The target was quinol monooxygenase: MYTVAVSFIVPADRRDEFVAAALEDGRRSTADEPGTRAFDLITDAEDPNRFYLYEAYDDEAAFDAHCEGEHFAKFFEAVGGWAEGPTWLLRGTRVADPATV

The starting design was a 74-residue minibinder: SLRREELEELLRRLRRVFRRVMRAFIRIAKNFPVVEQADDEEREEMEEFQERMRRFRREFHRIREELERRIEQQ

Computed backbone of the complex, before any changes:
Amino acid sequence: MYTVAVSFIVPADRRDEFVAAALEDGRRSTADEPGTRAFDLITDAEDPNRFYLYEAYDDEAAFDAHCEGEHFAKFFEAVGGWAEGPTWLLRGTRVADPATV
Amino acid sequence: SLRREELEELLRRLRRVFRRVMRAFIRIAKNFPVVEQADDEEREEMEEFQERMRRFRREFHRIREELERRIEQQ
């Protein structure tokens, strides 16, 4: 699986709004986009205003399709005026679990 | 001054423009390296790009809020 990790910094008074928009993007993307496999929202352990999205796709083309999709566009329309990001932390291919190889 | 319907159409057009511009920004951002692997020149480009995104986002929301305010006052 093609895997990405990305971070955002969010104003304190917009955190709930960011969470709702990110979870809606993840829920709709995994339901509607065949190649979007996982979409996790994570808060930083020390900075409550920093969020991570951890995402898994069938391949890089599936990631590209998600980035061109309407759910991604709606997410950025909702948060783009105040969220700082995306900042890429990781791009890679998931190493197969020995039990599933 | 513009009527409510004209303001609502302008707001719809503004949202379409924002979506289009955000797609362009994301295509550019996809080509930036993972931040830990960026050299000094790449980091400068990434910072400059983030500042352009901030300015665009601020202007978009300023215009959107003004249109919404005018619609509320109709």

The site ran from a target helix, carrying aromatic Phe72 and Phe76 and acidic Asp64, Glu68 and Glu77, through a glycine-rich loop spanning Gly80 to Pro86, into a strand from Thr87 to Arg91. The binder met it with two helices and their connecting loop. Every structure and outcome here was predicted by a computer model, and none was measured.

The first candidate changed isoleucine 26 to phenylalanine, on the binder's first helix, where isoleucine touched target Phe72, Phe76 and Pro86. Predicted affinity held steady, so the start remained the working design. The ring also reached target Cys67 and Trp88, but binder Lys30 lost Cys67, perhaps offsetting the gain.

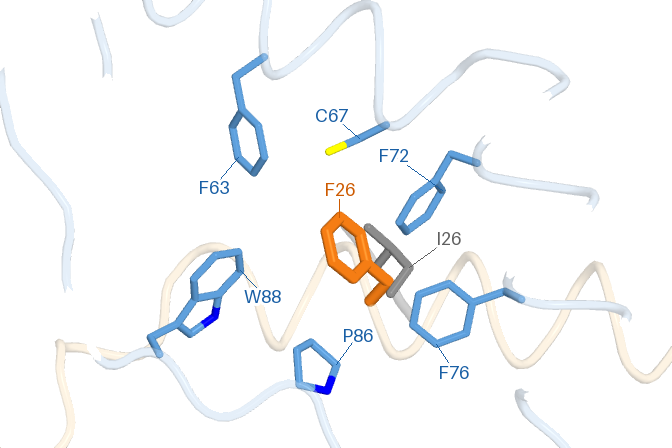
Isoleucine 26 to phenylalanine near target Phe72, Phe76 and Trp88, with the old side chain gray, the new one orange and target residues blue. Here and below, any dashes link polar atoms that lie close in one sampled model; the description keeps to bonds found in a majority of the models.

Next came arginine 54 to methionine, on the second helix, where arginine formed a salt bridge with target Glu84. This candidate scored above the start and became the working design. Methionine lay against target Ala83 and Glu84, while binder Arg57 gained contact with target Phe76 and a hydrogen bond to the Gly85 backbone. A flexible, nonpolar side chain may have let the helix settle better against the loop.

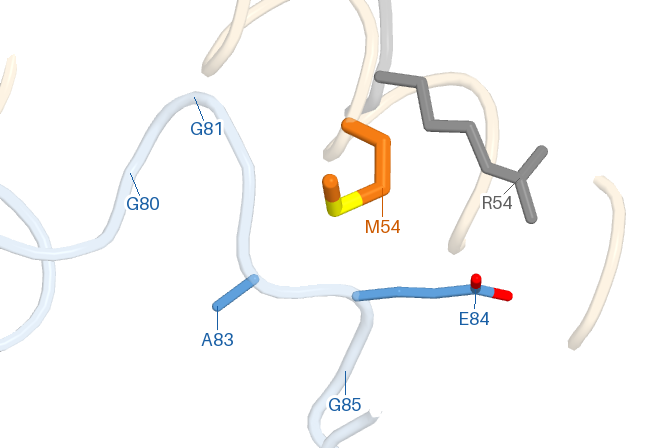
Arginine 54 to methionine, beside target Ala83 and Glu84.

On the first helix, arginine 15 to tyrosine was paired with arginine 19 to lysine. Both arginines had salt bridges to target Glu77. The predicted effect was negative, and the pair was dropped. Tyrosine still touched Glu77 and lysine touched target Ala73, but both bridges vanished, the likely cost. Lysine kept the charge yet perhaps lacked the reach.

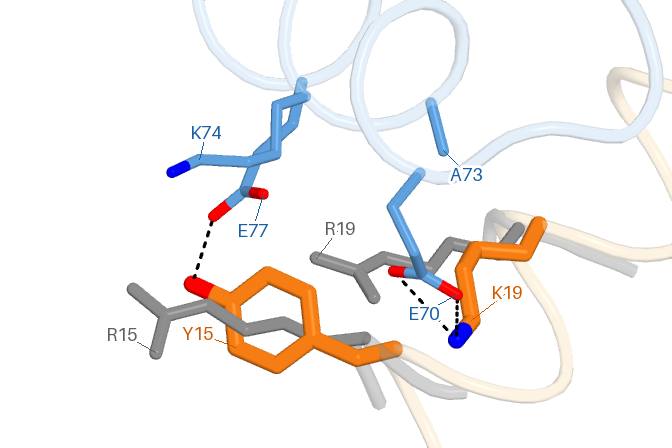
Arginine 15 to tyrosine and arginine 19 to lysine, near target Ala73 and Glu77.

Then came isoleucine 26 to methionine and, in the binder's loop, valine 34 to isoleucine. Ile26 now touched target Cys67 and Phe72, while Val34 rested on target Trp88, Leu89 and Leu90. The candidate scored about level with the working design and was not kept. Methionine added Trp88 and position 34 retained its partners, suggesting some tolerance for similar hydrophobic residues.

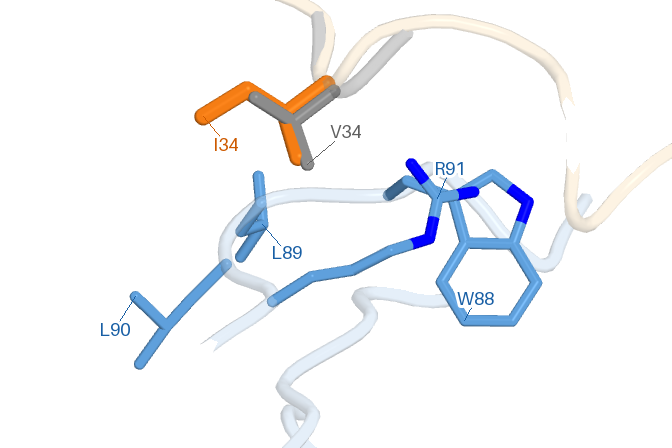
Valine 34 to isoleucine, against target Trp88, Leu89 and Leu90.

Another candidate combined phenylalanine 18 to histidine with arginine 58 to histidine. The phenylalanine lay against target Phe76 and Glu77, the arginine against target Gly81. By the model, it was less likely to bind, and it was set aside. Those contacts survived, and binder His58 even added a hydrogen bond to the Gly81 backbone, so contacts alone did not explain the decline. Possibly a polar ring suited Phe76 less well.

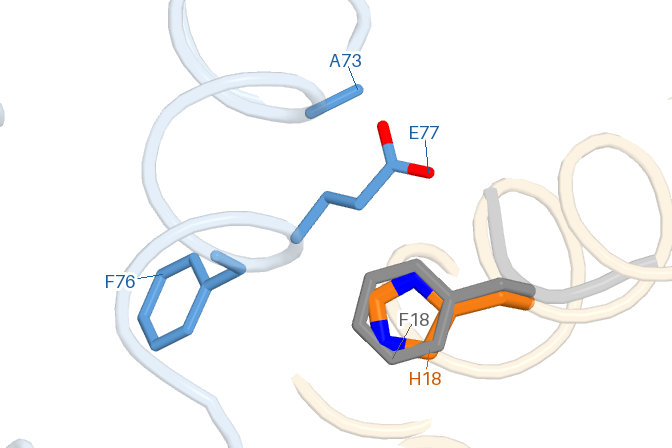
Phenylalanine 18 to histidine, near target Phe76 and Glu77.

Isoleucine 26 to phenylalanine returned, now with histidine 61 to glutamine on the second helix. The isoleucine touched target Cys67 and Phe72, and the histidine touched target Gly81. Predicted affinity rose, and both replacements entered the working design. Phenylalanine extended to target Phe76, Pro86 and Trp88, while glutamine hydrogen-bonded to the Gly81 backbone. Since the ring alone had made little difference earlier, the gain may have come from glutamine or from the combination, now including binder Met54.

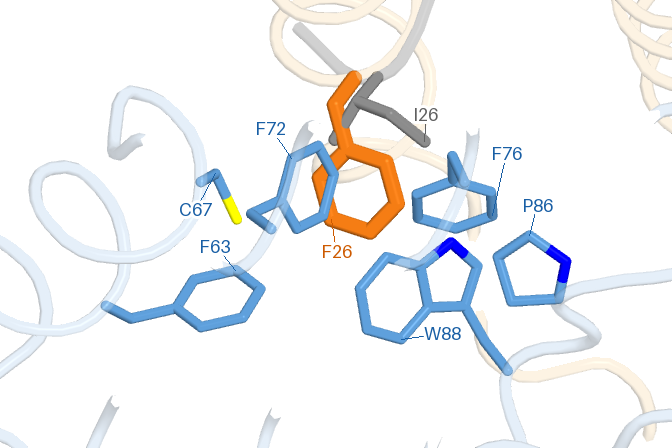
Isoleucine 26 to phenylalanine, among target Cys67, Phe72, Phe76, Pro86 and Trp88.

Arginine 19 to isoleucine followed, with methionine 53 to leucine. The arginine lay on target Glu70 and Ala73, whereas the methionine, on the second helix, only grazed target Gly85 and Pro86. This candidate scored far below the working design, which stood. Isoleucine kept just Ala73, leucine brushed Gly85, and binder Gln61 lost its hydrogen bond. Either replacement might have disturbed how the helices sat.

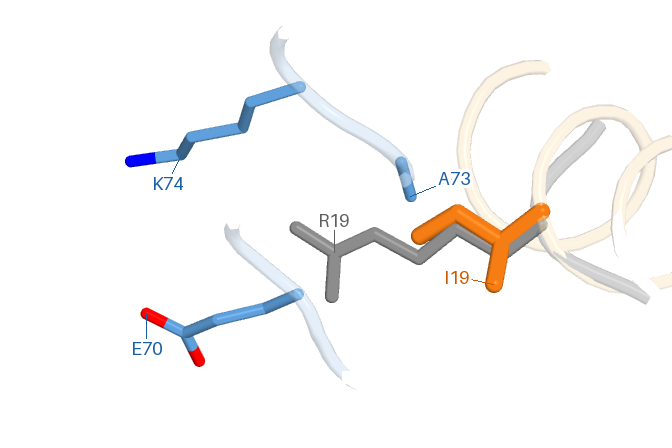
Arginine 19 to isoleucine, near target Glu70 and Ala73.

In the binder's loop, valine 35 to serine altered a residue that touched target Thr87 and shared a backbone hydrogen bond with target Trp88. The predicted effect was neutral, and valine stayed. Serine lost the Thr87 contact but preserved the bond, suggesting that the backbone mattered more here than the side chain.

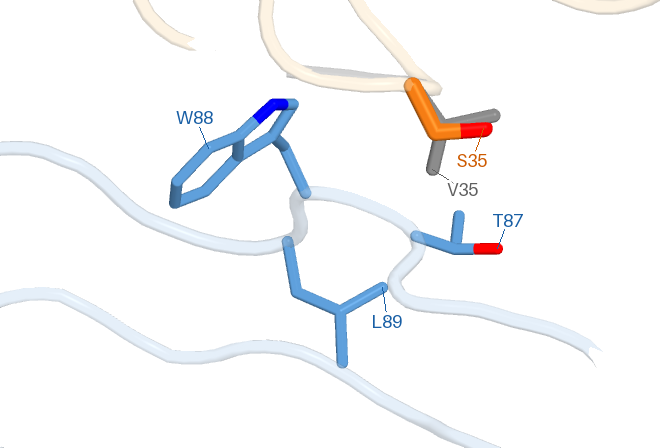
Valine 35 to serine, alongside target Thr87 and Trp88.

Valine 34 to isoleucine was then coupled with methionine 54 to threonine. The valine covered target Trp88 through Leu90, and the methionine met target Gly81, Ala83 and Glu84. Predicted affinity fell sharply, and neither was retained. Isoleucine lost Trp88, and threonine merely skimmed target Gly80. Because Ile34 had been tolerated in another pairing, the short, branched threonine seemed the likelier cause.

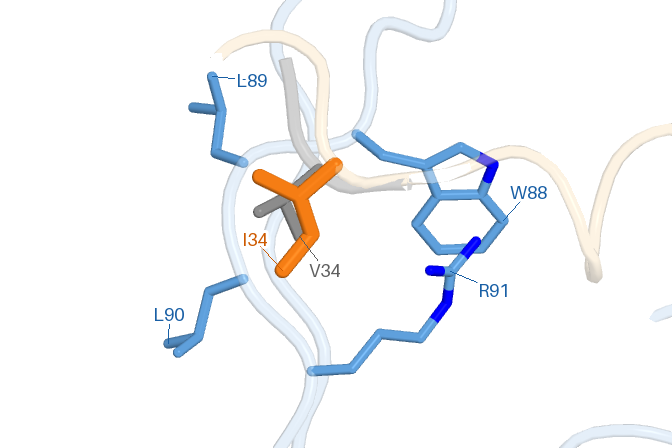
Valine 34 to isoleucine, beside target Trp88 through Arg91.

Arginine 15 to lysine came with phenylalanine 60 to tryptophan. From separate helices, both original residues touched target Glu77, the arginine through a salt bridge. The pair was expected to hurt and was discarded. Lysine scarcely reached Glu77, tryptophan found no stable partner, and binder Arg64 also lost its bridge to Glu77. Loosening the hold on that glutamate probably explained the result.

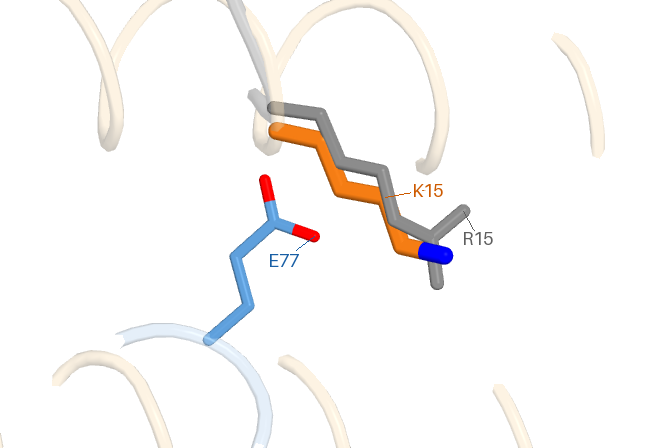
Arginine 15 to lysine, near target Glu77.

On the second helix, arginine 58 to lysine accompanied phenylalanine 60 to isoleucine. The old residues touched target Gly81 and Glu77, respectively. The model made this candidate much less likely to bind, leaving the working design unchanged. Lysine kept Gly81, but isoleucine made no lasting contact, and binder Phe26 lost target Pro86. Both replacements tried at 60 had lost Glu77, hinting that phenylalanine fitted particularly well, though neither was tested alone.

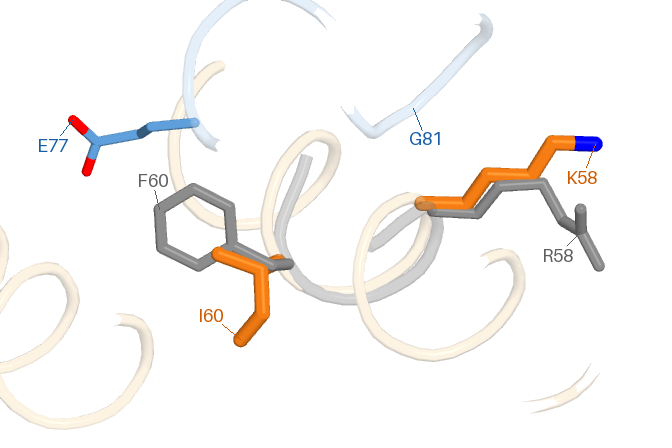
Arginine 58 to lysine and phenylalanine 60 to isoleucine, with target Glu77 and Gly81.

The next candidate joined alanine 29 to glycine with arginine 58 to alanine. Late in the first helix, the Ala29 backbone hydrogen-bonded to target Trp88, while Arg58 rested on target Gly81. The predicted effect was positive, and this became the working design. Glycine's backbone bonded to target Arg91 instead, and Ala58 hardly reached the target. Binder Gln50 gained a hydrogen bond to target Thr87, and binder Met53 settled on target Pro86. The smaller residues may have allowed a shift in fit, but their contributions could not be separated.

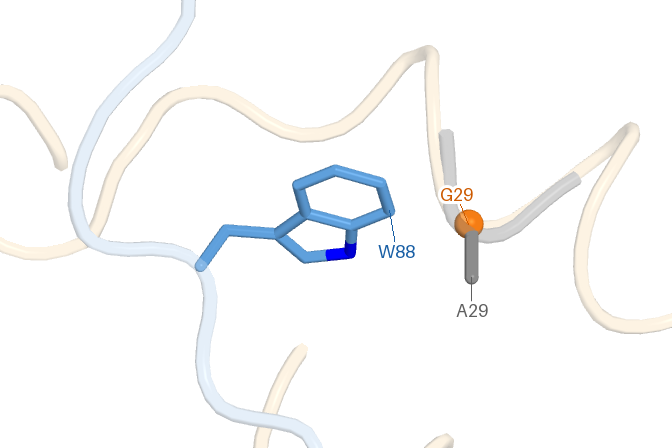
Alanine 29 to glycine, next to target Trp88.

Phenylalanine 26 to lysine was tried with valine 35 to leucine. The ring sat among target Cys67, Phe72, Phe76, Pro86 and Trp88, and the valine lay along target Thr87 and Trp88. Predicted affinity dropped steeply, and the candidate was rejected. Leucine kept its backbone bond and added target Leu89. Lysine bridged to target Asp64 but retained only Cys67 from the ring's partners, so abandoning that hydrophobic patch was the probable cost.

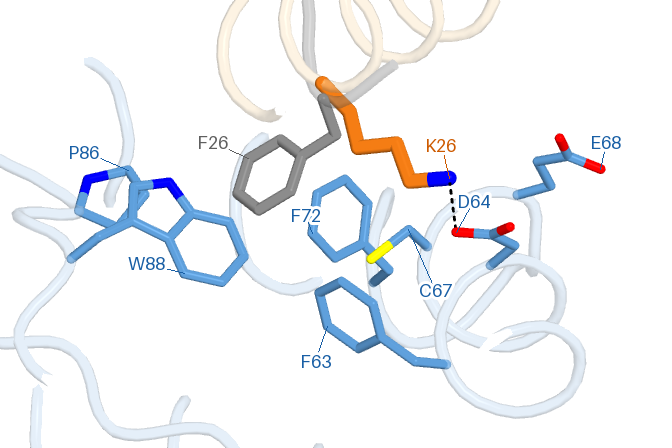
Phenylalanine 26 to lysine, near target Asp64, Cys67 and Phe72.

Phenylalanine 26 to methionine, in that same patch, came with arginine 57 to glutamine. The arginine touched target Phe76 and hydrogen-bonded to the backbone of target Gly80, Ala83 and Gly85. The predicted effect was strongly negative, so neither was adopted. Methionine lost Cys67 and Phe76, and glutamine merely touched Gly80. Losing the bonds from arginine's long, multi-donor side chain plausibly mattered most, although both replacements removed contacts.

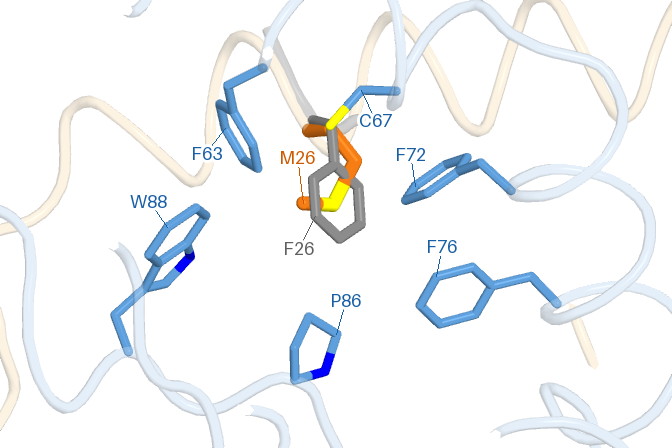
Phenylalanine 26 to methionine, near target Phe72, Pro86 and Trp88.

Arginine 23 to valine, which altered a contact with target Glu68, was combined with phenylalanine 26 to tyrosine in the hydrophobic patch. By the model, binding was about as likely as before, and the working design stayed. Valine still touched Glu68. Tyrosine lay against target Phe63, Asp64 and Cys67, hydrogen-bonding to Asp64, which perhaps compensated for the packing it surrendered.

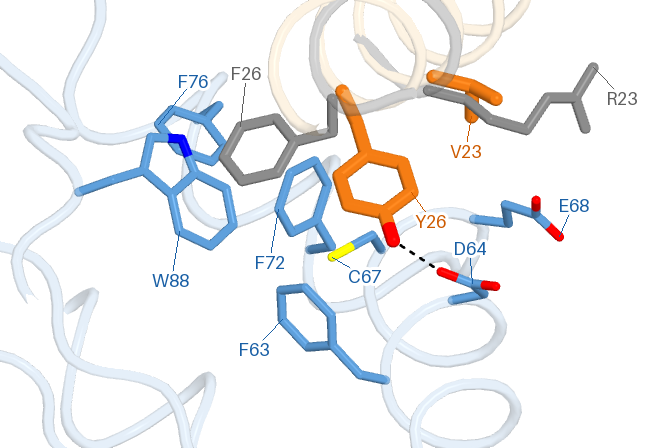
Arginine 23 to valine and phenylalanine 26 to tyrosine, near target Phe63, Asp64 and Glu68.

Phenylalanine 26 to methionine reappeared with methionine 54 to phenylalanine. Binder Phe26 filled the patch, while Met54 now touched only target Glu84. The pair was expected to hurt badly and was left behind. Met26 lost target Phe76 and Pro86. The new ring added target Gly81 and Trp82, but binder Gln50 lost its bond to target Thr87, suggesting a displaced second helix.

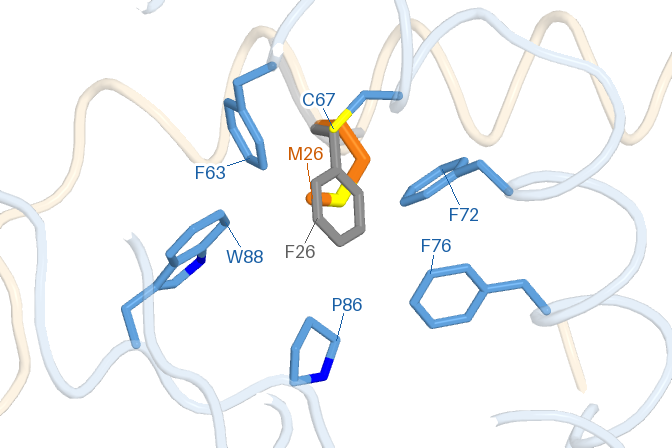
Phenylalanine 26 to methionine, among target Cys67, Phe72 and Trp88.

Methionine 54 to phenylalanine was also tested alone, again replacing the side chain against target Glu84. It scored far below the working design and was not kept. The ring touched target Ala83 and Glu84, yet binder Gln50 again lost its Thr87 bond. This replacement alone sufficed for a large predicted loss, probably because a rigid ring fitted the loop poorly.

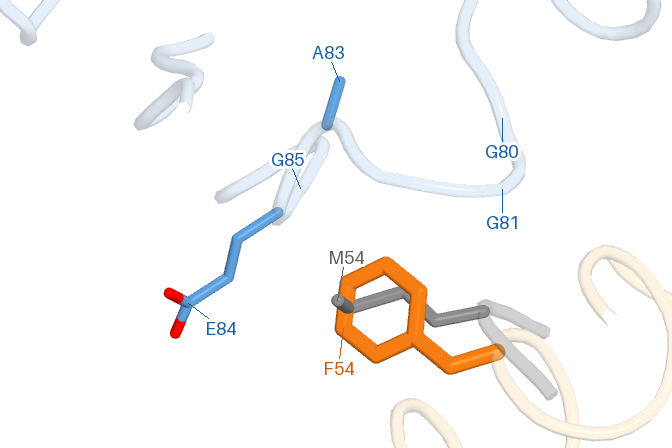
Methionine 54 to phenylalanine, beside target Ala83 and Glu84.

The best design carried isoleucine 26 to phenylalanine, alanine 29 to glycine, arginine 54 to methionine, arginine 58 to alanine and histidine 61 to glutamine. It scored far above the start, and the model was confident in its interface.

Its sequence was: SLRREELEELLRRLRRVFRRVMRAFFRIGKNFPVVEQADDEEREEMEEFQERMMRFRAEFQRIREELERRIEQQ

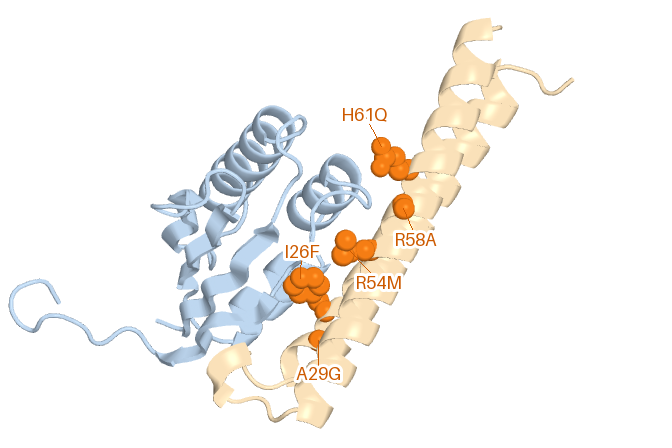
The final complex, with the target pale blue, the binder pale orange and side chains that differ from the start as orange spheres.

For this target, the predictions favored an aromatic ring at binder position 26, with phenylalanine spanning the hydrophobic patch and tyrosine an apparent alternative. Against the target's glycine-rich loop, they favored flexible methionine at 54 and backbone hydrogen bonds from Arg57. Glutamine at 61 and small residues at 29 and 58 were supported only in combinations. Around target Glu77 and its helix, they favored keeping binder Arg15, Arg19, Phe18 and Phe60. Along the target strand, the modelled interface rested on a hydrophobic residue at binder position 34 and the backbone of 35.

The clearest thing to avoid was phenylalanine at 54. Paired replacements also argued against threonine there, lysine at 26, glutamine at 57 and shortening the arginines at 15 and 19. Extra contacts at one position did not reliably raise predicted affinity, especially when others were lost nearby.